Interviewer: The target is a helix-turn-helix domain protein from Spirosomataceae, with this sequence: MKLTNWEEYKSAFKALDKMIEEGFEGNMERENQFLLLAKAIEEFEDTMQLMPVRQPKTLPEMIQYKMVERRLKQKDLAVLLEISTARLSEILNGKRRITLDVAKKLYERLQISPEFILKVC

The starting binder is: SRSREIREALLKFKRAFDKANPTTPEEAREVYNVVSTKAIESIENGELRDAVERLFGILPRKRQFELEQQ

Backbone model:
């Protein structure tokens, strides 16, 4: 299931709320429906480019947090970090490990603590 | 019973978040952090706690978006 517009999102959110109020435990079909609906809602919310409500736990999440905080697009961040947009995209999707040089720039230019970087990398 | 723990945590979170009724995006994030910690205190299973915490993120995002549109 994929939500494509605001009206679909609002309807899905109402359905999720209703399932929470009515219950879904002890019924595998309803539990599966709940999880599928929750995933679809989460994916739509990820496109909203809002400040994350929960604390970032991974480097991609922390980088995205800082991008929203500083109102940076991926192209702007790639320039700031002195890497290509393709390399930045791979880092954000978890497909490329960062180098020590990139880690230093994350600390110096994006103000991500070295403690966080060492813990998640 | 694990499903019951999940639903009970979600209800506890939802009720507390709705009662707090945040009025700014920053307040919504602050309320989330406080309320989610309390709602999951009794959940001992780490994987279950992670799953529930992700679900908590969904509930306030609609409110956060609405506040950003003001």
């Amino acid at each position: 299931m994929k939500l494509t517009n605001w009206e679909e999102y609002k309807s899905a959110f109402k359905a999720l709320d209703k399932m929470i109020e009515e219950g879904f435990e002890g019924n595998m079909e309803r539990e599966n429906q709940f999880l599928l609906l929750a995933k679809a809602i989460e994916e739509f919310e990820d496109t909203m480019q809002l400040m994350p409500v929960r604390q970032p736990k991974t480097l991609p999440e922390m980088i995205q947090y800082k991008m929203v905080e500083r109102r940076l697009k991926q192209k702007d961040l790639a320039v700031l970090l002195e890497i290509s947009t393709a390399r930045l995209s791979e880092i954000l999707n978890g497909k490329r490990r960062i180098t020590l040089d990139v880690a230093k720039k994350l600390y110096e230019r994006l103000q991500i603590s070295p403690e966080f970087i060492l813990k998640v990398c | 019973s694990r499903s019951r723990e999940i639903r009970e945590a979600l209800l506890k979170f939802k009720r507390a978040f709705d009662k707090a009724n945040p009025t700014t995006p920053e307040e919504a994030r602050e309320v989330y952090n406080v309320v989610s910690t309390k709602a999951i205190e009794s959940i001992e299973n780490g994987e279950l706690r992670d799953a529930v915490e992700r679900l908590f993120g969904i509930l306030p995002r609609k409110r956060q978006f609405e506040l950003e549109q003001q």

How does it sit on the target?

Designer: It has no reliable placement, so none of its residues has a known partner. All structures and binding outcomes here come from computation, not measurement.

Interviewer: What does the binder do with Leu10Met + Arg29Pro + Arg54Val + Glu68Lys?

Designer: Predicted affinity decreases, and the placement stays uncertain. Proline can strain a helix, but nothing singles it out.

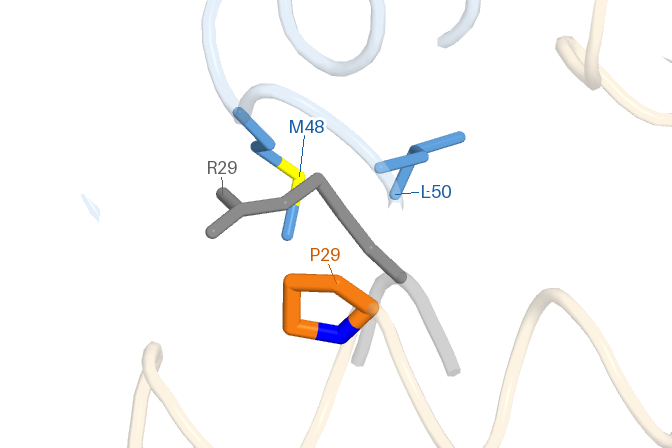
Arg29Pro near target Met48 and Leu50, with the old binder overlaid on the new pose (old side chain gray, new orange, target residues blue). Only one of the repeated predictions is pictured each time, with dashes for its possible hydrogen bonds; the discussion ignores those that don't recur across predictions.

Interviewer: From the start again, what about Ile6Val + Leu11Lys + Leu55Ile + Gln64Arg?

Designer: This variant is expected to be a weaker binder. It too lacks a settled position, so contacts cannot say why.

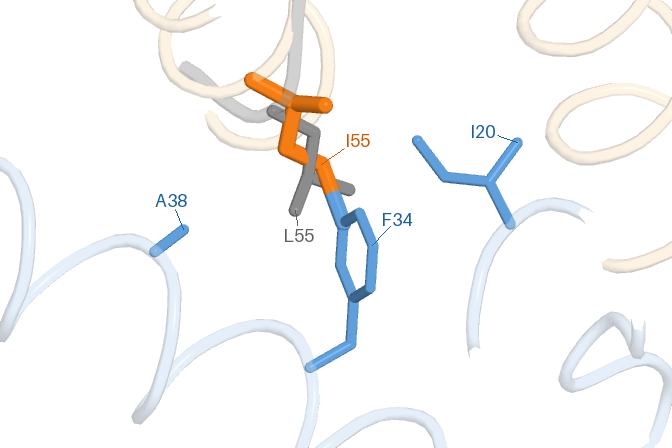
Leu55Ile near target Ile20, Phe34 and Ala38, with the old binder overlaid on the new pose.

Interviewer: And Arg7Val + Phe65Val, in the first and third helices?

Designer: Computed binding goes down. Both side chains shrink, but there is no trustworthy interface to interpret.

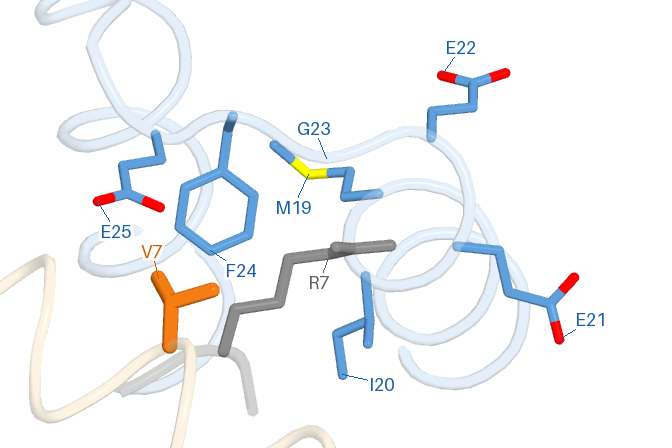
Arg7Val beside target Met19 through Glu25.

Interviewer: What about Arg7His + Lys14Arg, both in the first helix?

Designer: Predicted affinity is about unchanged, so the start remains the current lead. Contacts do emerge: His7 rests against the target's Ile20 and Gly23 and hydrogen-bonds to their backbone, while Arg14 forms a salt bridge with its Glu21.

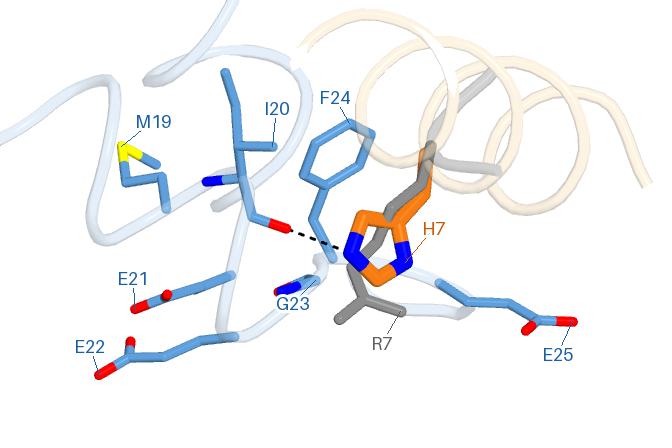
Arg7His beside target Ile20, Glu21 and Gly23.

Interviewer: Suppose Lys14Arg comes in the set Lys14Arg + Arg29Gln + Asp50Ala + Arg61Gln?

Designer: That is expected to reduce affinity. The binder has no dependable position, leaving the cause open.

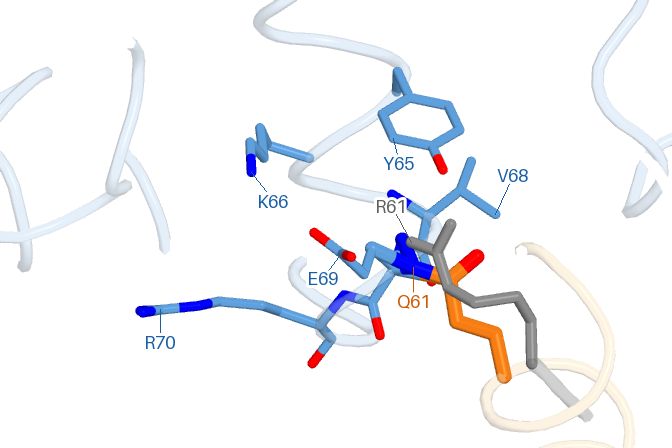
Arg61Gln near target Tyr65, Glu69 and Arg70, with the old binder overlaid on the new pose.

Interviewer: How does Leu11Lys + Asn33Arg + Leu55Arg + Ile58Leu fare?

Designer: The modelled interface deteriorates, again without a clear placement. Trading greasy leucines for charges may remove useful surface, but that is a guess.

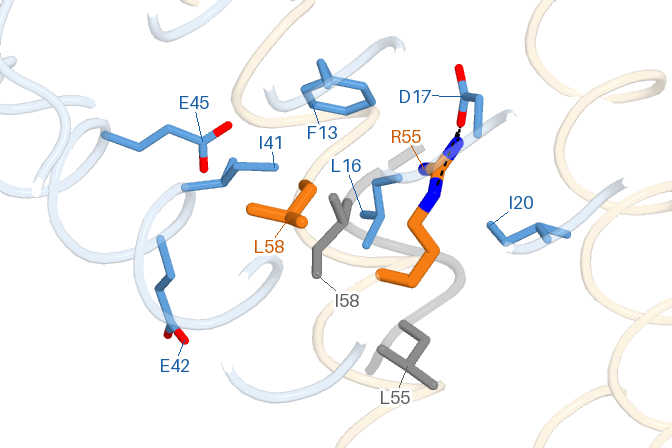
Ile58Leu + Leu55Arg near target Phe13, Leu16, Ile20 and Ile41.

Interviewer: What about Glu53Lys + Phe65Ile, in the third helix?

Designer: Computed binding goes down, with no reliable contacts to explain it.

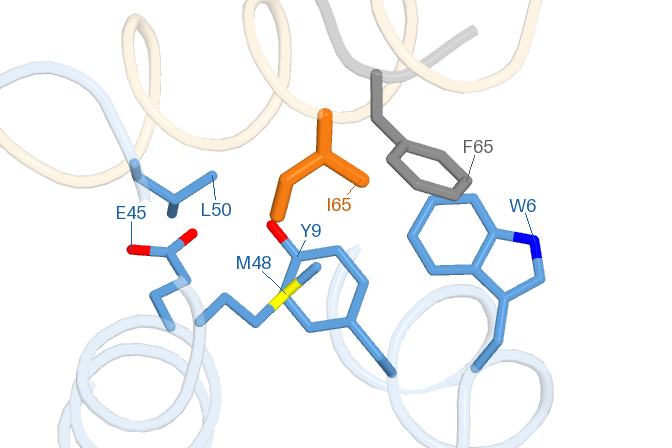
Phe65Ile near target Trp6, Tyr9, Met48 and Leu50.

Interviewer: And Ile6Phe + Arg54Glu, a larger side chain and a reversed charge?

Designer: A weaker binder is expected, and its position remains unresolved. The start is still the current lead.

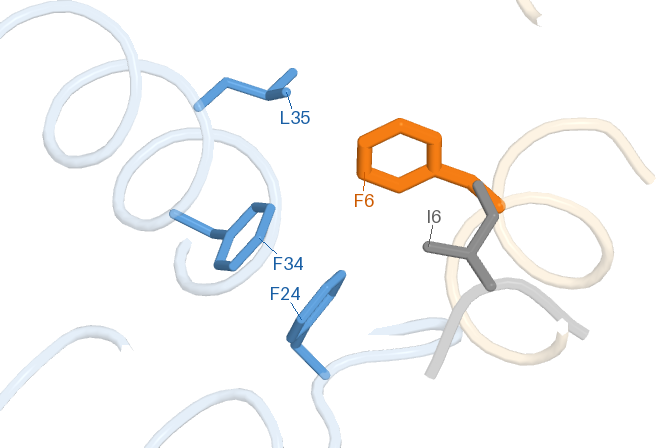
Ile6Phe near target Phe24, Phe34 and Leu35.

Interviewer: What happens with Gly57Ile + Lys62His, also in the third helix?

Designer: Predicted affinity increases greatly, and this becomes the current lead. Ile57 lies against the target's Val53 and Arg54, and His62 against its Tyr9 and Phe13. Isoleucine supplies hydrophobic surface that glycine lacks, and histidine offers a flat ring to aromatic neighbours. Either or both could be anchoring the helix.

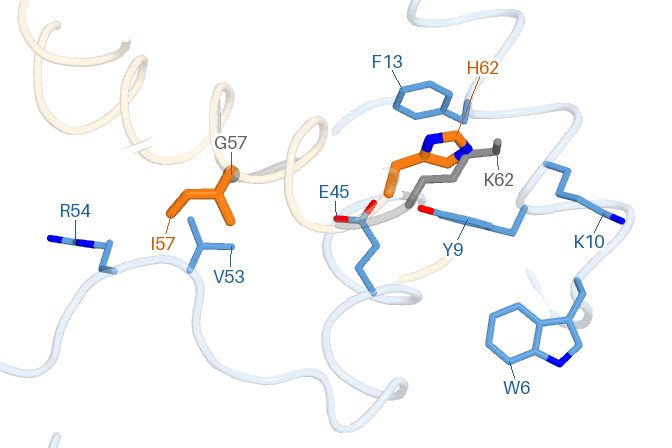
Gly57Ile + Lys62His with target Tyr9, Phe13, Val53 and Arg54.

Interviewer: On that lead, Ile58 touches the target's Phe13, Leu16, Ala38 and Ile41, and Phe65 its Trp6, Tyr9 and Met48. What does Ile58Leu + Phe65Ile do?

Designer: The modelled interface improves, and both replacements enter the current lead. Leu58 meets the target's Ala38 and Glu42. Ile65 keeps the phenylalanine's partners and adds Leu50, while the binder's Gln69 reaches target Trp6. The helix end may fit more snugly. Both replacements appeared earlier in variants with lower predicted affinity, so context seems to matter.

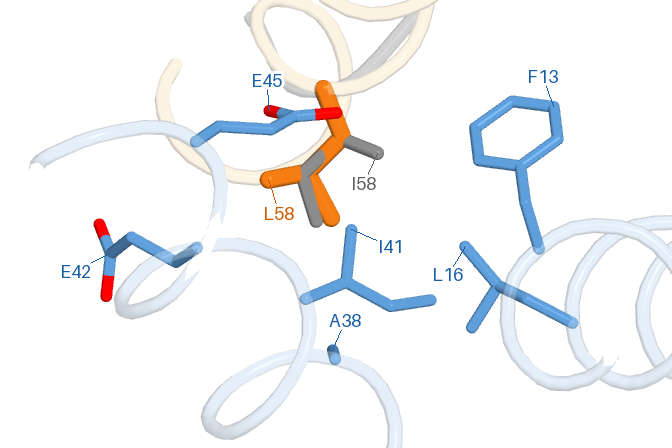
Ile58Leu among target Phe13, Leu16, Ala38, Ile41 and Glu42.

Interviewer: What does Lys14Arg + Arg61Ile replace, and with what result?

Designer: Lys14 forms salt bridges with the target's Asp17 and Glu21 and touches its Ile20. Arg61 pairs with target Glu45 and Asp46, hydrogen-bonds to the Glu45 backbone, and lies along Leu50 and Val53. Computed binding goes down sharply, and the placement becomes uncertain. Arg14 retains a positive charge, whereas Ile61 cannot pair with acids, so I suspect position 61 more.

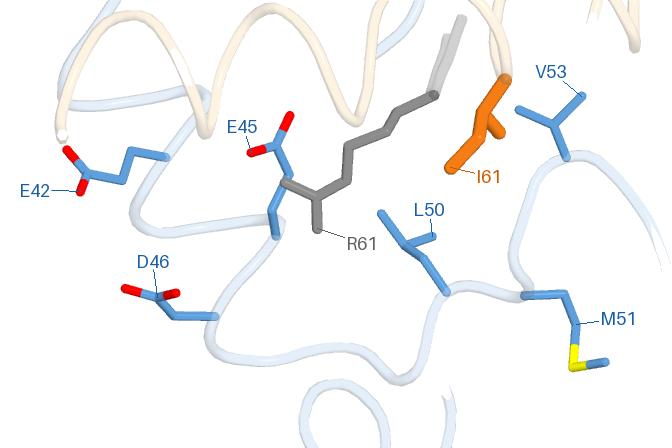
Arg61Ile near target Glu45, Asp46, Leu50 and Val53.

Interviewer: What about Leu11Lys + Leu58Tyr + Leu59Gln + His62Phe?

Designer: In the current lead, Leu11 touches the target's Ile20 and Glu21, Leu58 its Ala38 and Glu42, Leu59 its Phe13, and His62 its Tyr9 and Phe13. The variant is expected to be a much weaker binder, with no settled position. Polar replacements may spoil hydrophobic contacts, or tyrosine may crowd its site; the effects cannot be separated.

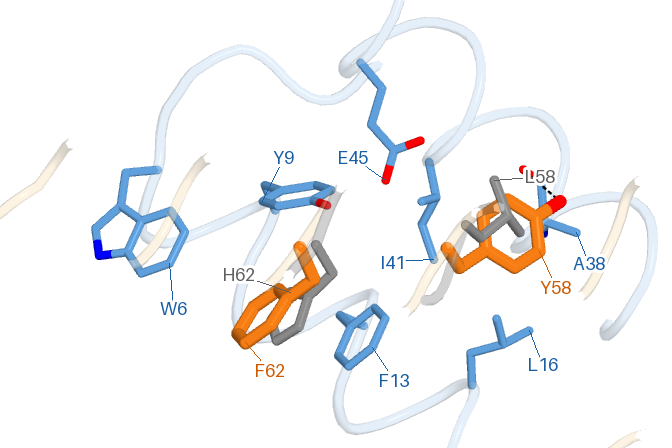
Leu58Tyr + His62Phe near target Tyr9, Phe13, Ala38 and Ile41.

Interviewer: Ile6 only grazes the target's Phe24, and Leu58 still meets its Ala38 and Glu42. How does Ile6Val + Leu58Ala turn out?

Designer: Predicted affinity decreases steeply. Val6 has no steady partner, and Ala58 just brushes the target's Phe13, Ile41 and Glu45. The binder gains some contacts elsewhere, including Leu55 with target Leu16, but Lys14 loses its salt bridge to target Asp17. Alanine probably leaves the space between the target's helices underfilled, though Val6 may contribute.

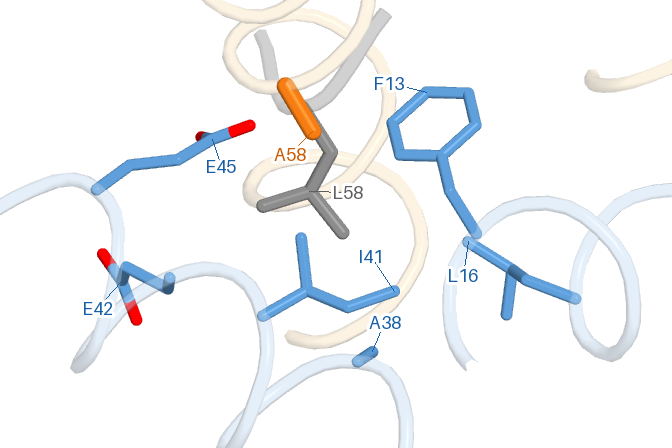
Leu58Ala among target Phe13, Ala38, Ile41 and Glu45.

Interviewer: And Leu10Glu + Leu11His + Asn33Leu + Arg61Tyr?

Designer: Leu10 sits against the target's Ile20 and Phe34, and Leu11 against its Ile20 and Glu21. Asn33 hydrogen-bonds to the backbone of target Val53, and Arg61 pairs with target Glu45 and Asp46. The modelled interface deteriorates severely, leaving no reliable placement. Plausibly, glutamate is unwelcome on a greasy patch, while Leu33 and Tyr61 cannot reproduce the old polar bonds.

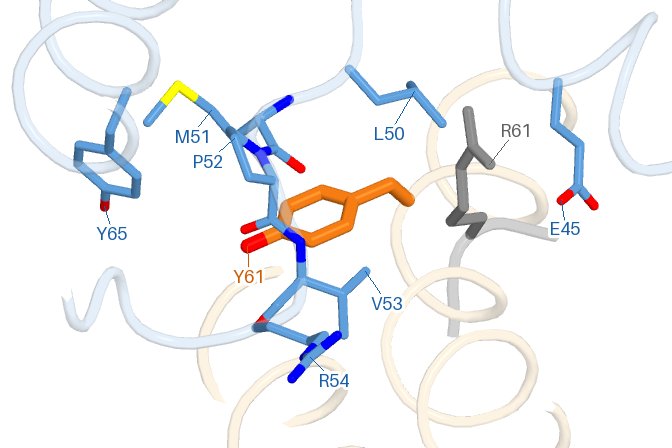
Arg61Tyr near target Glu45, Leu50 and Val53, with the variant overlaid on the earlier design's pose.

Interviewer: With Arg61 on those target acids and His62 on the target's Tyr9 and Phe13, what does Arg61Glu + His62Ala do?

Designer: It is expected to reduce affinity greatly, and the binder's position becomes unclear. Glu61 would face like charges, and Ala62 has no ring to lay against the aromatics. Either could account for it.

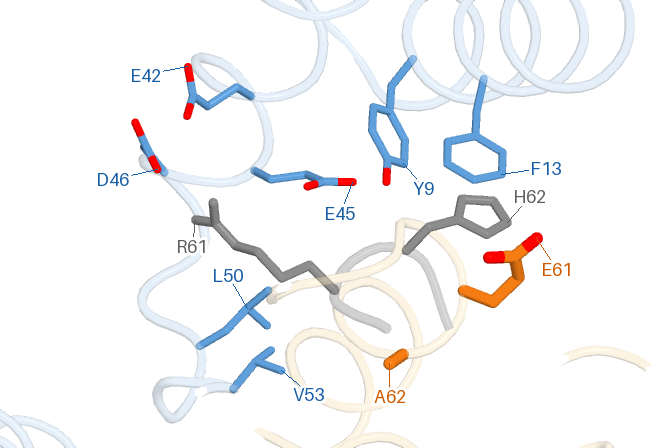
Arg61Glu + His62Ala near target Tyr9, Phe13, Glu45 and Asp46, with the variant overlaid on the earlier design's pose.

Interviewer: What about Ser42Gly + Leu58Ile + Pro60Val + Glu68Lys?

Designer: Ser42, in a loop, has no steady partner. Leu58 meets the target's Ala38 and Glu42, Pro60 touches its Val53, and Glu68 skims its Leu50. Computed binding goes up, and the whole set enters the current lead.

The restored Ile58 adds target Phe13 to leucine's partners. Val60 stays on target Val53, Lys68 brushes target Met48 and Leu50, and Gly42 remains unengaged. The binder's Arg61 gains a hydrogen bond to the target's Glu42 backbone and Glu26 reaches target Met51, although the first helix loses some packing. Removing proline may relax the third helix, but no replacement can claim the gain alone.

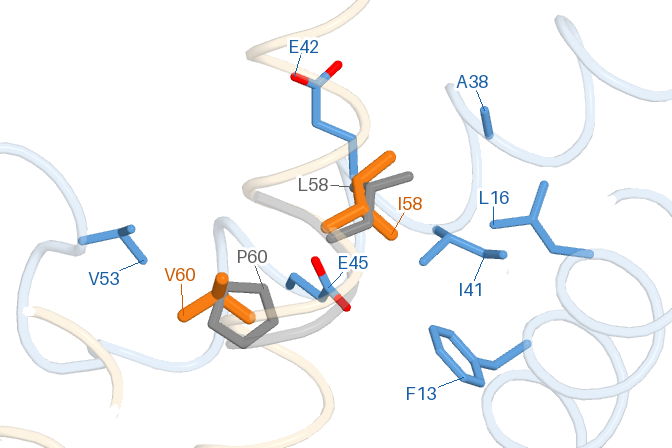
Leu58Ile + Pro60Val with target Phe13, Ala38, Glu42 and Val53.

Interviewer: Arg29 hydrogen-bonds to the target's Pro52 backbone and Gln55 and touches its Val53, while Glu53 on the binder has no steady partner. What does Arg29Asn + Glu53Leu do?

Designer: Predicted affinity holds about level, so the current lead stays. Asn29 keeps the backbone bond and the Val53 contact but loses target Gln55, and Leu53 only skims target Arg54. Elsewhere the binder gains packing on target Leu50 and Met51 and loses some on Arg54 and Phe13. These shifts may cancel.

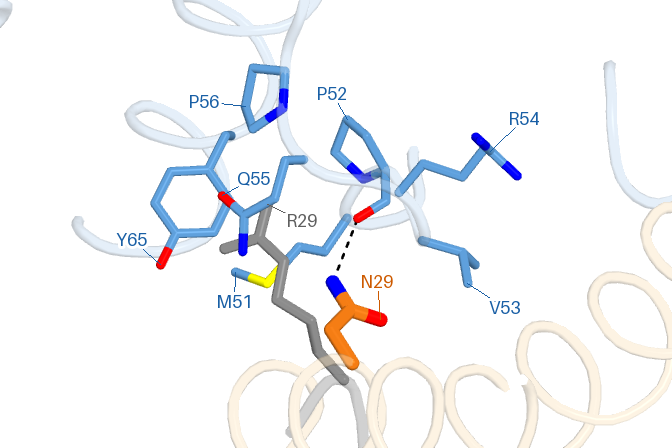
Arg29Asn beside target Pro52, Val53 and Gln55.

Interviewer: Ile58 touches the target's Phe13, Ala38 and Glu42, and His62 lies on its Phe13 while hydrogen-bonding to its Tyr9. What about Ile58Ala + His62Lys?

Designer: A far weaker binder is expected. Ala58 makes only glancing contacts, and Lys62 keeps target Phe13 but loses the bond to Tyr9. The salt bridges from binder Lys14 to target Asp17 and from binder Arg61 to target Glu45 also disappear. Losing bulk and a ring here probably loosens the wider interface.

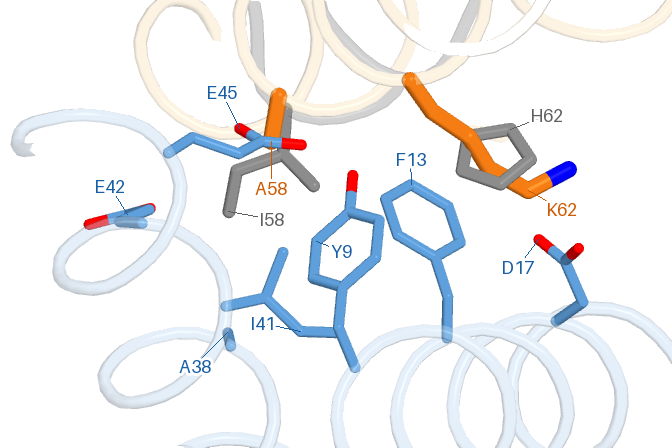
Ile58Ala + His62Lys near target Tyr9, Phe13, Ala38 and Glu42.

Interviewer: Which design is best overall?

Designer: The one carrying Ser42Gly + Gly57Ile + Pro60Val + Lys62His + Phe65Ile + Glu68Lys, with position 58 back at isoleucine. It has a confidently modelled interface and is expected to be a far stronger binder than the start.

Its sequence is: SRSREIREALLKFKRAFDKANPTTPEEAREVYNVVSTKAIEGIENGELRDAVERLFIILVRHRQIELKQQ

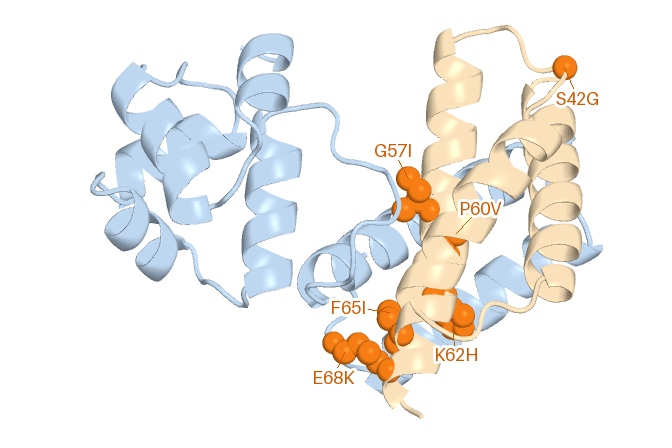
The whole final complex, with the target pale blue, the binder pale orange and side chains that differ from the start as orange spheres.

Interviewer: So what does this target want from a binder?

Designer: The predictions favor a helix that combines hydrophobic packing with well-placed positive charge. On the binder's third helix, that means a sizeable aliphatic residue at 58, isoleucine or leucine, near the target's Phe13 and Ala38. His62 suits the target's Tyr9 and Phe13, Ile65 its Trp6, Tyr9 and Leu50, and Ile57 and Val60 its Val53. Arg61 offers both a charge for target Glu45 and Asp46 and a long stem for the hydrophobic loop beside them.

On the first helix, Leu10 and Leu11 cover target Ile20, while Arg7, Lys14 and Arg15 meet the acidic stretch of target Asp17, Glu21 and Glu25. On the second, arginine or asparagine at 29 can bond to the target's Pro52 backbone.

The predictions argue against alanine or tyrosine at 58, removing the positive charge at 61, replacing His62, and putting polar residues at 10, 11 or 59. Every replacement came with others, so these are inferred preferences, best supported where different variants agree.